Client: The target is a GCN5 family acetyltransferase from Gammaproteobacteria.

Target sequence: MSSADLPALYDIYTDKEVVNNNRYLPDIKREEFDSMFNDSQLNFVAVESDGELLGHLAINSTPKPRLKHSASFGIAVAKTSRGKGVGRFLMEYLLSYCDEQLNLTRLELEVHANNVAALALYKSFGFEVEGTKRKAVLVEDDLIDIVIMSRVQT

Starting minibinder: SIPFLIEVAFGKPPKKKGATIFNLLLQSKDGKKKRPYRSLPPPRFVDRQRKNIELAKKEGYKVLSLKETKVKSN

Here is the predicted structure of the unmutated complex.
């Protein structure tokens, strides 16, 4: 395991816009953040040639035998890198990796219902809504619905 | 600015036979930093990764080493 990227990942995930659209707490400490990574994840970072970290892709495997055809994932883009197509780049990578290396039939995700941009991005990649977890998460005193989406291959 | 996609080794990636692993050591423009990069791109991204390495050279970075390894079996 390499810890060299953890400080930059921590900076991405503690940015207030990222925190407000994810499940991470705004005051998460570095030790707690680092402990969230485990063997059931594949973690990729997009970096520039100068080493600047642009974004992160996590693929969460499903260890149970009856669920091994599926995975969930997460994408975060650094504040300084927004508008440069990093999110689309990571989505293209995700789909190619899952289809070509992992042979997954199903990719699933949860997204805050008010994250209109993320919903549109996922729909543009063939994700479809499967349901809504009503008032599933508290963000800044508001109860937010969580939308469940998936992309299924035949 | 051209993104390199690097595998962060927090988990154990499934390595399918025939996949390509890139091990790259890149020196910064000022010559003071050396940064290792390891990635396991899917086949559609292998050529893009090669192009990104060439573009980094054109931007003034030095490739101190580059090894492409095909995964045979685990």

Consultant: Every structure and binding effect discussed here is predicted by computation rather than measured.

Client: The first mutant changes the binder by Lys12Gly, Tyr37Leu and Phe45Tyr. Lys12 grazes the target, Tyr37 rests on target Val47, and helical Phe45 lies against target Phe89, Glu92, Tyr93 and Ser96. Assess whether this damages binding.

Consultant: It does; predicted binding suffers, so the starting design stays as the template, our best so far. No reliable pose emerges to show which change is responsible.

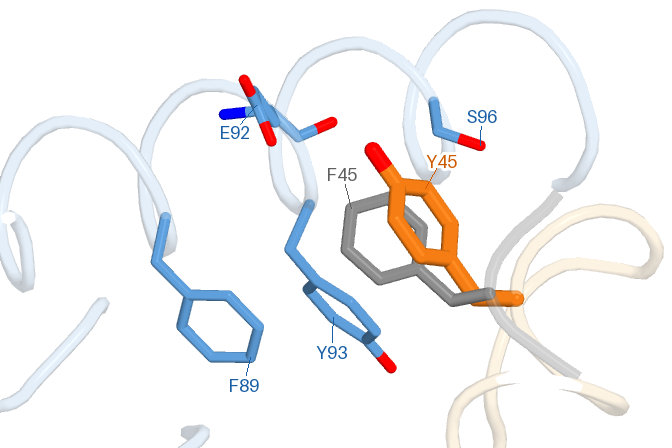
Phe45Tyr beside target Phe89, Glu92, Tyr93 and Ser96, with the old side chain gray, the new one orange and target residues blue. Throughout, dashed lines are the polar contacts of just the one model drawn; the text goes by what most predictions agree on, which may be fewer bonds.

Client: Are Ile2His, Pro42Ala and Phe45Tyr harmful or helpful? Besides Phe45, they replace two loop residues: Ile2, brushing target Glu48, and Pro42, against target Tyr93, Ser96, Tyr97 and Glu100.

Consultant: Harmful, in the prediction, with no dependable pose. Both mutants share Phe45Tyr, so the added hydroxyl may be unwelcome, but neither isolates it.

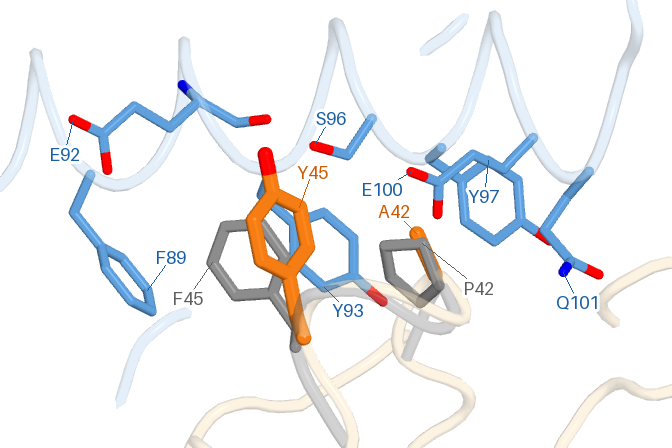
Phe45Tyr and Pro42Ala overlaid on the template's pose, near target Phe89, Tyr93 and Tyr97.

Client: Do the loop changes Ser1Asn, Lys16Ser and Tyr61Asn improve binding? Ser1 skims target Glu48, Lys16 meets target Gln101, and Tyr61 covers target Ser49 and Asp50, hydrogen-bonding to the latter's backbone.

Consultant: No, it is predicted to bind worse. Its placement is uncertain, though shorter side chains at 16 and 61 could sacrifice contact.

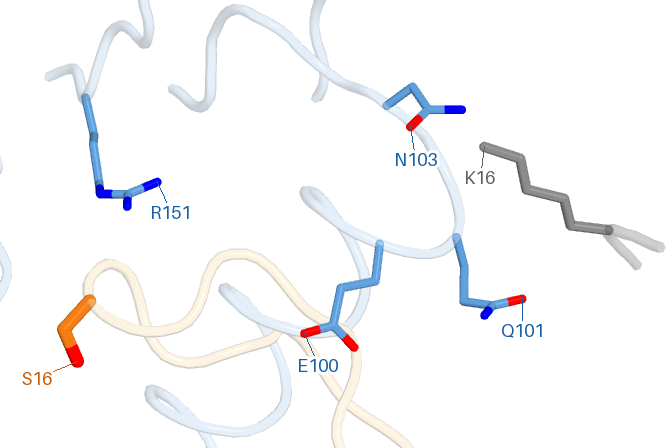
Lys16Ser overlaid on the template's pose, near target Glu100 and Gln101.

Client: Val8, in the binder's first strand, sits against target Phe44 and Val45. Assess whether Val8Pro damages binding.

Consultant: It doesn't; predicted binding improves, and this becomes the template. Pro8 only grazes target Asn43 and Phe44, so its contacts don't explain the gain. Its ring may hold the backbone in a suitable shape.

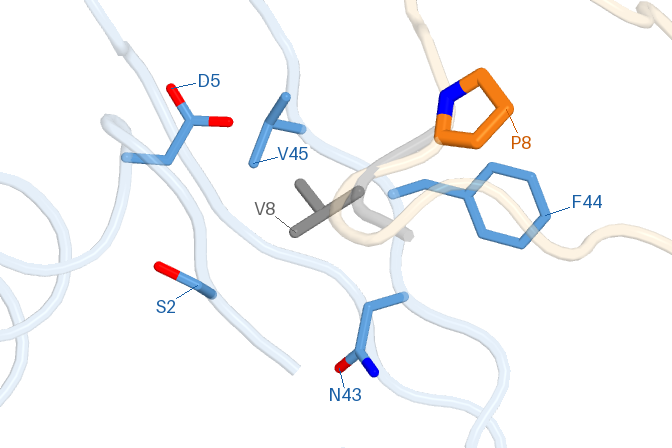
Val8Pro beside target Asn43, Phe44 and Val45.

Client: Are Leu5Pro, Ile6Thr and Arg44Met harmful or helpful? Leu5 pairs backbones with target Val47, Ile6 nestles against target Phe44, Ala46, Phe89 and Tyr93, and helical Arg44 hydrogen-bonds to target Ser96 and Glu100.

Consultant: Very harmful, as modelled, with no credible pose. Proline lacks the amide hydrogen used in strand pairing, and threonine brings polarity to an aromatic patch; either could contribute, as could losing arginine.

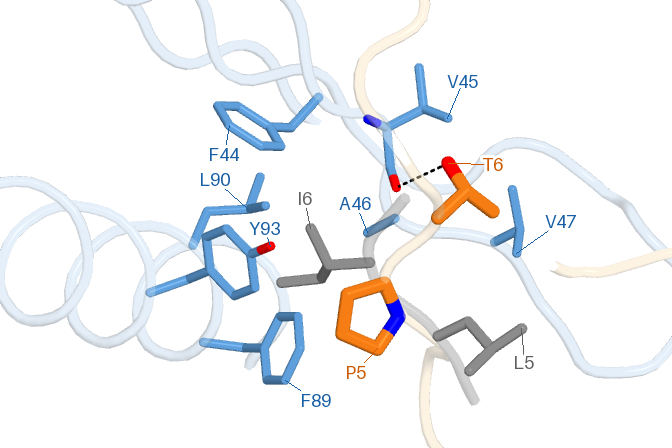
Ile6Thr and Leu5Pro near target Phe44, Val47, Phe89 and Tyr93.

Client: Do Lys15Leu, Lys33Arg and Pro41Leu improve binding? Neither loop lysine has a steady target contact, and Pro41, in the third strand, brushes target Tyr93.

Consultant: Yes, predicted binding rises greatly, and all three enter the template. Leu15 skims target Tyr97 and Gln101, while Arg33 and Leu41 make no lasting contact. Elsewhere, binder Phe4, Tyr37 and Arg44 gain target Lys84, Ser49 and the Leu95 backbone, respectively, and Ile6 loses target Ala46. The benefit may be indirect, and no single change can claim it.

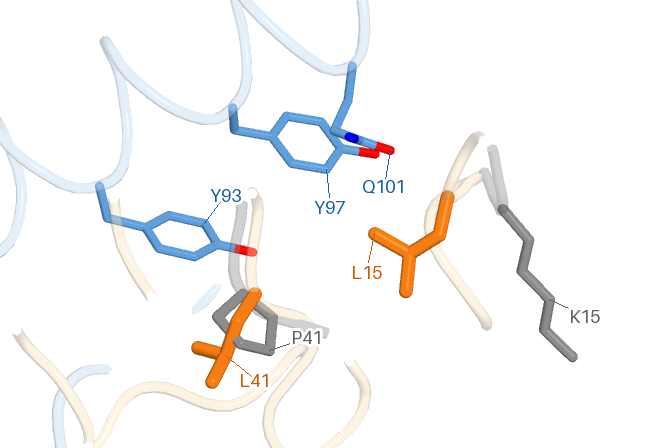
Lys15Leu and Pro41Leu near target Tyr93, Tyr97 and Gln101.

Client: Assess whether Leu5Val, Ala9Lys and Phe10Leu damage binding. Leu5 and Ala9 pair backbones with target Val47 and Asn43, respectively, while Phe10, in a loop, touches target Leu6, Phe37 and Asn43.

Consultant: They do; computed binding suffers. Both pairings survive and Lys9 forms a salt bridge with target Asp5, but Leu10 reaches only target Met1 and Phe37. Losing the broad aromatic ring may outweigh the new charge pair.

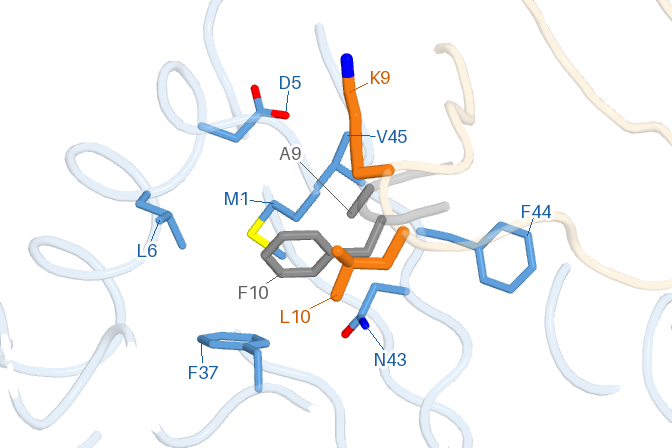
Ala9Lys and Phe10Leu near target Met1, Asp5, Leu6 and Phe37.

Client: Are Ala9Glu, Lys16Leu and Tyr37Leu harmful or helpful? Ala9 touches target Met1, Asn43 and Phe44, Lys16 holds target Gln101, and Tyr37 hydrogen-bonds to the target backbone at Glu48, Ser49 and Gly51.

Consultant: Strongly harmful, by prediction, leaving no trustworthy pose. Tyr37Leu again appears in a weaker mutant, hinting that the ring matters, though the other changes cloud that inference.

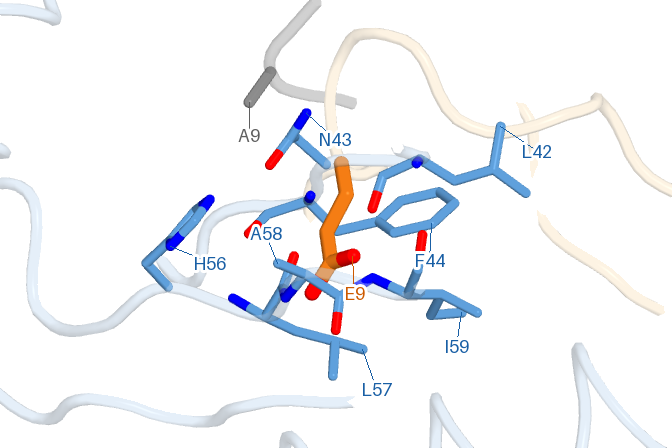
Ala9Glu overlaid on the template's pose, near target Leu42, Asn43 and Phe44.

Client: Do Leu5Lys, Ala9Met and Leu26Ser improve binding? Leu5 and Ala9 pair with the target strand, and Leu26, in the binder's second strand, leans on target Ser49.

Consultant: No, predicted binding is far worse. The pairings persist and Met9 reaches target Leu6, Leu9 and Val45, but Ser26 scarcely meets target Ser49, and binder Tyr37 loses target Glu48 and Ser49. Loosening around that target loop may be the cost.

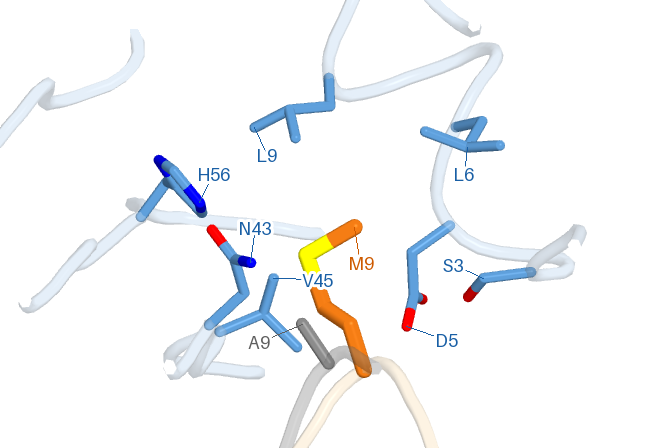
Ala9Met among target Leu6, Leu9, Asn43 and Val45.

Client: Assess whether Pro3Asn, Leu15Lys and Gln49Tyr damage binding. The existing contacts are light: Pro3 with target Val47 through Ser49, Leu15 with target Tyr97 and Gln101, and helical Gln49 with target Phe89.

Consultant: They don't; predicted binding is stable, and the template stays. Asn3 hydrogen-bonds to target Ser49, while Lys15 and Tyr49 find no steady partner. Leu15 therefore seems dispensable, at least in this combination.

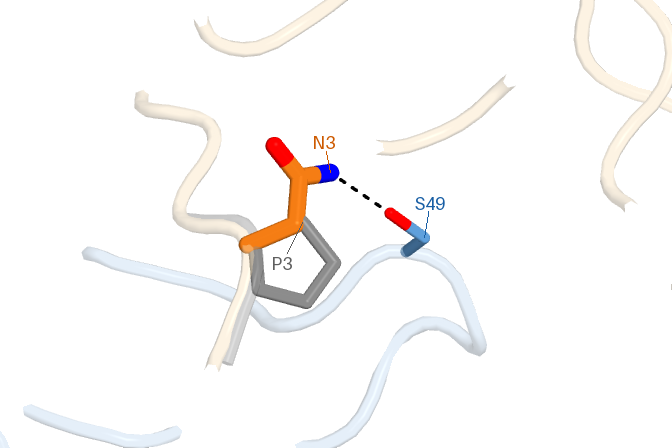
Pro3Asn beside target Ser49.

Client: Are Phe10Arg, Leu15Val and Phe45Leu harmful or helpful? Phe10 contacts target Leu6, Phe37 and Asn43, Leu15 grazes target Tyr97 and Gln101, and Phe45 contacts target Phe89, Glu92 and Tyr93.

Consultant: Harmful, as computed. Arg10 meets target Met1 and Phe37, Val15 brushes target Gln101, and Leu45 touches target Tyr93 and Ser96. Both binder phenylalanines probably cover their hydrophobic patches better than these replacements.

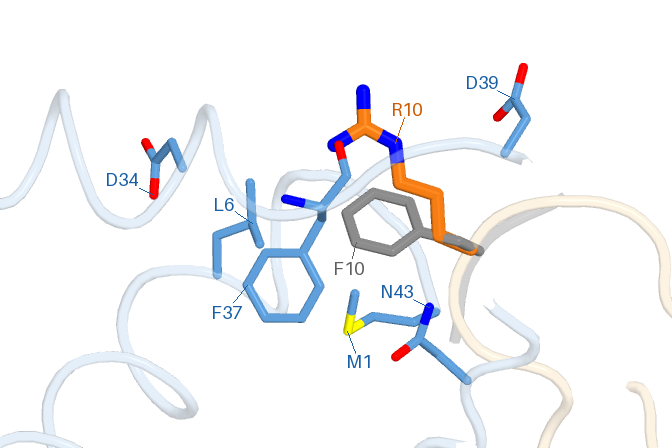
Phe10Arg near target Met1, Leu6, Phe37 and Asn43.

Client: Do Phe4Met, Lys17Ile and Arg44Asn improve binding? In the binder's loops, Phe4 lies against target Leu54, Lys84, Gly85, Val86 and Phe89, and Lys17 has no steady partner. Arg44 forms salt bridges with target Asp99 and Glu100.

Consultant: No, predicted binding stays about the same, so the template stands. Met4 keeps target Leu54, Val86 and Phe89, Ile17 skims target Gln101, and Asn44 hydrogen-bonds to target Glu100. Methionine apparently supplies enough hydrophobic bulk, and the salt bridges seem replaceable here.

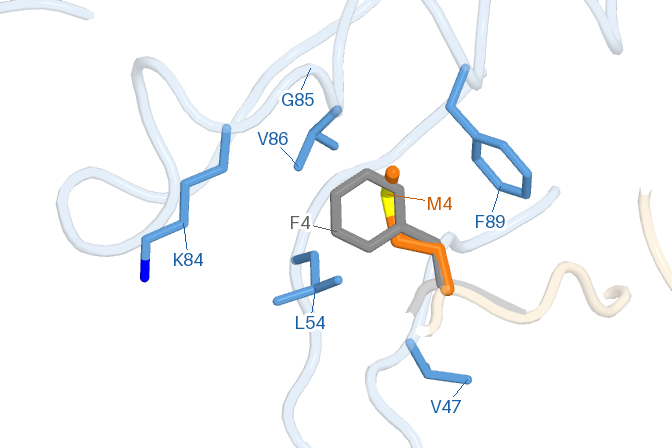
Phe4Met among target Leu54, Lys84, Val86 and Phe89.

Client: Assess whether Lys17Tyr, Leu26Gln and Pro42Trp damage binding. Lys17 lacks a lasting contact, Leu26 touches target Ser49, and Pro42 sits among target Tyr93, Ser96, Tyr97, Glu100 and Gln101.

Consultant: They do; predicted binding suffers badly, with no settled pose. Tryptophan may be too bulky for proline's niche on the target helix, though the other changes could contribute.

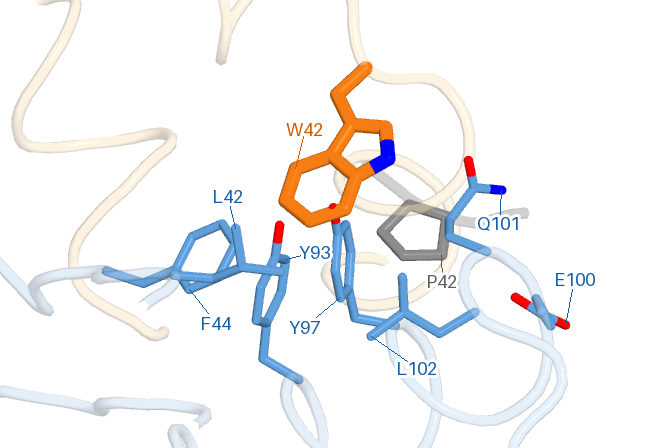
Pro42Trp overlaid on the template's pose, near target Tyr93, Tyr97, Glu100 and Gln101.

Client: Are Pro3Thr, Leu5Lys and Lys16Tyr harmful or helpful? Pro3 skims target Val47 through Ser49, while the backbones of Leu5 and Lys16 hydrogen-bond to target Val47 and Gln101, respectively.

Consultant: Severely harmful, as modelled, and the pose is too uncertain to explain why. Leu5Lys has now accompanied two large predicted losses, making it a suspect.

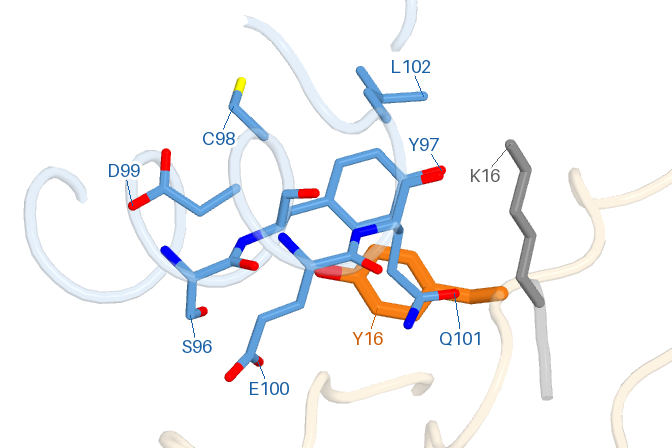
Lys16Tyr overlaid on the template's pose, near target Tyr97, Glu100 and Gln101.

Client: Does Pro3Asn alone improve binding? This loop proline lightly meets target Val47, Glu48 and Ser49.

Consultant: No, computed binding stays about the same, and the template is kept. Asn3 grazes the same residues, suggesting a peripheral position.

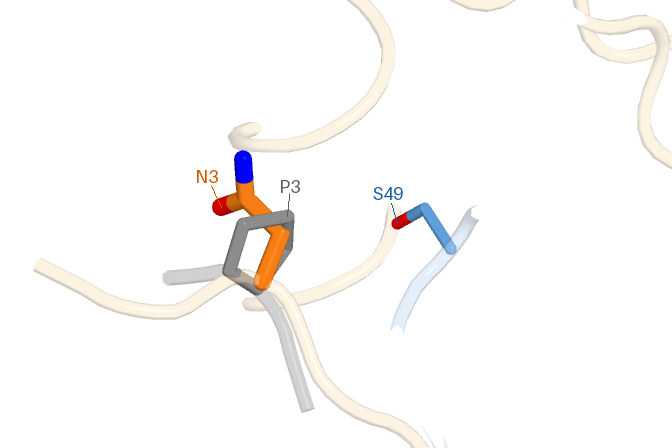
Pro3Asn near target Ser49.

Client: Assess whether Arg35Tyr, Tyr37Glu and Arg44Tyr damage binding. In the third strand, Arg35 touches target Gly51 and Tyr37 covers target Val47 and Ser49; Arg44 pairs with target Asp99 and Glu100.

Consultant: They do; modelled binding suffers. Tyr35 meets target Asp50, Tyr44 keeps target Glu100 without salt bridges, and Glu37 makes only glancing contact. Removing two positive charges and adding a negative one probably suits these acidic surfaces poorly.

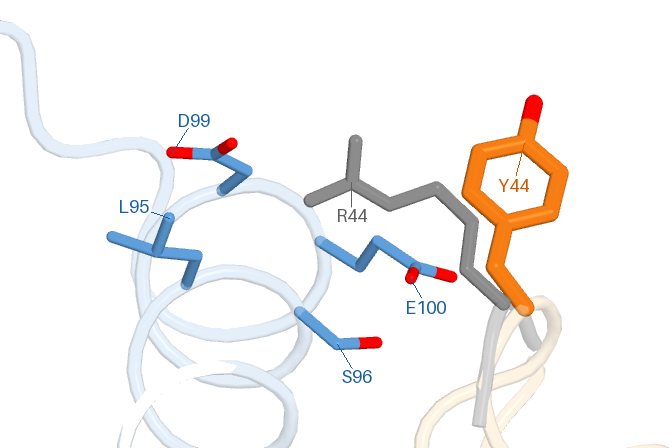
Arg44Tyr beside target Leu95, Ser96, Asp99 and Glu100.

Client: Are Ile2Pro, Asn23Asp and Tyr37Phe harmful or helpful? Ile2 touches target Glu48 and Lys84, Asn23 in the second strand has no steady partner, and Tyr37 hydrogen-bonds to the target backbone around Ser49.

Consultant: Helpful, by prediction, and all three join the template. Pro2 brushes target Lys84, Asp23 finds no lasting contact, and Phe37 covers target Val47, Ser49 and Gly51 without those hydrogen bonds. The ring seems to matter more than the hydroxyl, but the contacts don't explain the gain.

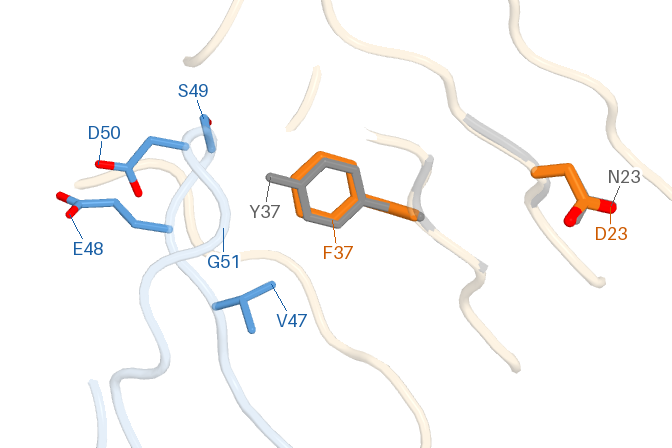
Tyr37Phe and Asn23Asp, shown with target Val47 through Gly51.

Client: Do Pro3Trp, Glu7Leu and Ala19His improve binding? Pro3 grazes target Val47 through Ser49. In the binder's strands, Glu7 pairs backbones with target Val45 and touches target Val47, and Ala19 skims target Gln101.

Consultant: No, predicted binding is much worse. Trp3 meets target Glu48 and His19 hydrogen-bonds to target Gln101, but Leu7 loses the strand pairing, which probably outweighs both additions.

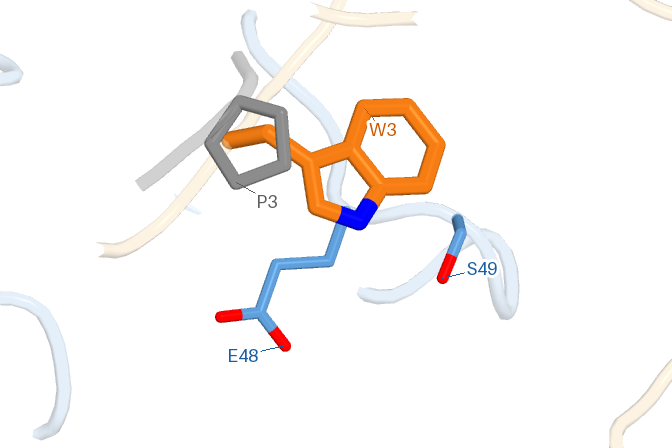
Pro3Trp beside target Glu48 and Ser49.

Client: Assess whether Pro3Asn damages binding in this template, where Pro3 still brushes target Val47 through Ser49.

Consultant: It doesn't; predicted binding is stable, and the template stays. Asn3 hydrogen-bonds to target Ser49 and binder Leu15 gains target Gln101, while binder Phe37 loses target Gly51, perhaps an even trade.

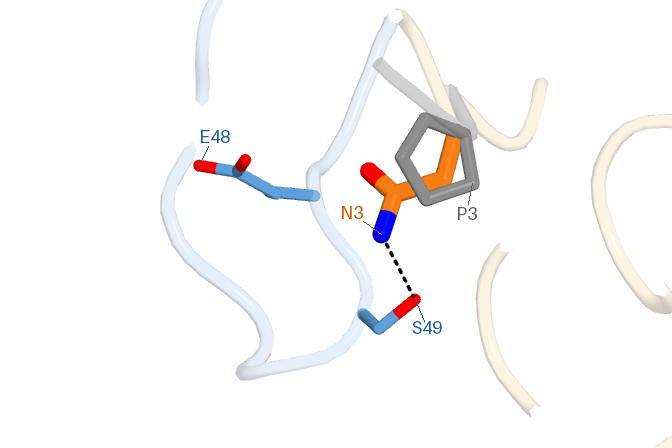
Pro3Asn beside target Glu48 and Ser49.

Client: Which design is best overall?

Consultant: The one carrying Ile2Pro, Val8Pro, Lys15Leu, Asn23Asp, Lys33Arg, Tyr37Phe and Pro41Leu. It is predicted to bind far better than the start, with a confidently modelled interface.

Final minibinder: SPPFLIEPAFGKPPLKKGATIFDLLLQSKDGKRKRPFRSLLPPRFVDRQRKNIELAKKEGYKVLSLKETKVKSN

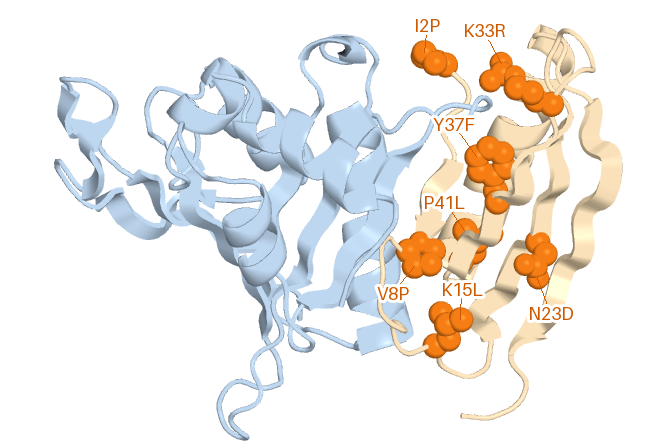
The final complex, with the target pale blue, the binder pale orange and side chains that differ from the start as orange spheres.

Client: What does this target want from a binder?

Consultant: The predictions favor backbone pairing from binder positions 5, 7 and 9 to target Val47, Val45 and Asn43, with proline at 8. Hydrophobic binder side chains flank that pairing: phenylalanine or methionine at 4, isoleucine at 6 and phenylalanine at 10. Against the target helix, they favor compact Pro42, aromatic Phe45 and a hydrogen-bonding arginine or asparagine at 44. Around target Ser49, they favor binder Leu26 and an aromatic ring at 37.

They disfavor disrupting the strand pairing, adding bulk at binder position 42, placing polar residues at 6 or 26, and removing the rings at 10, 37 or 45. Those cautions come from combined changes, so each remains an inference.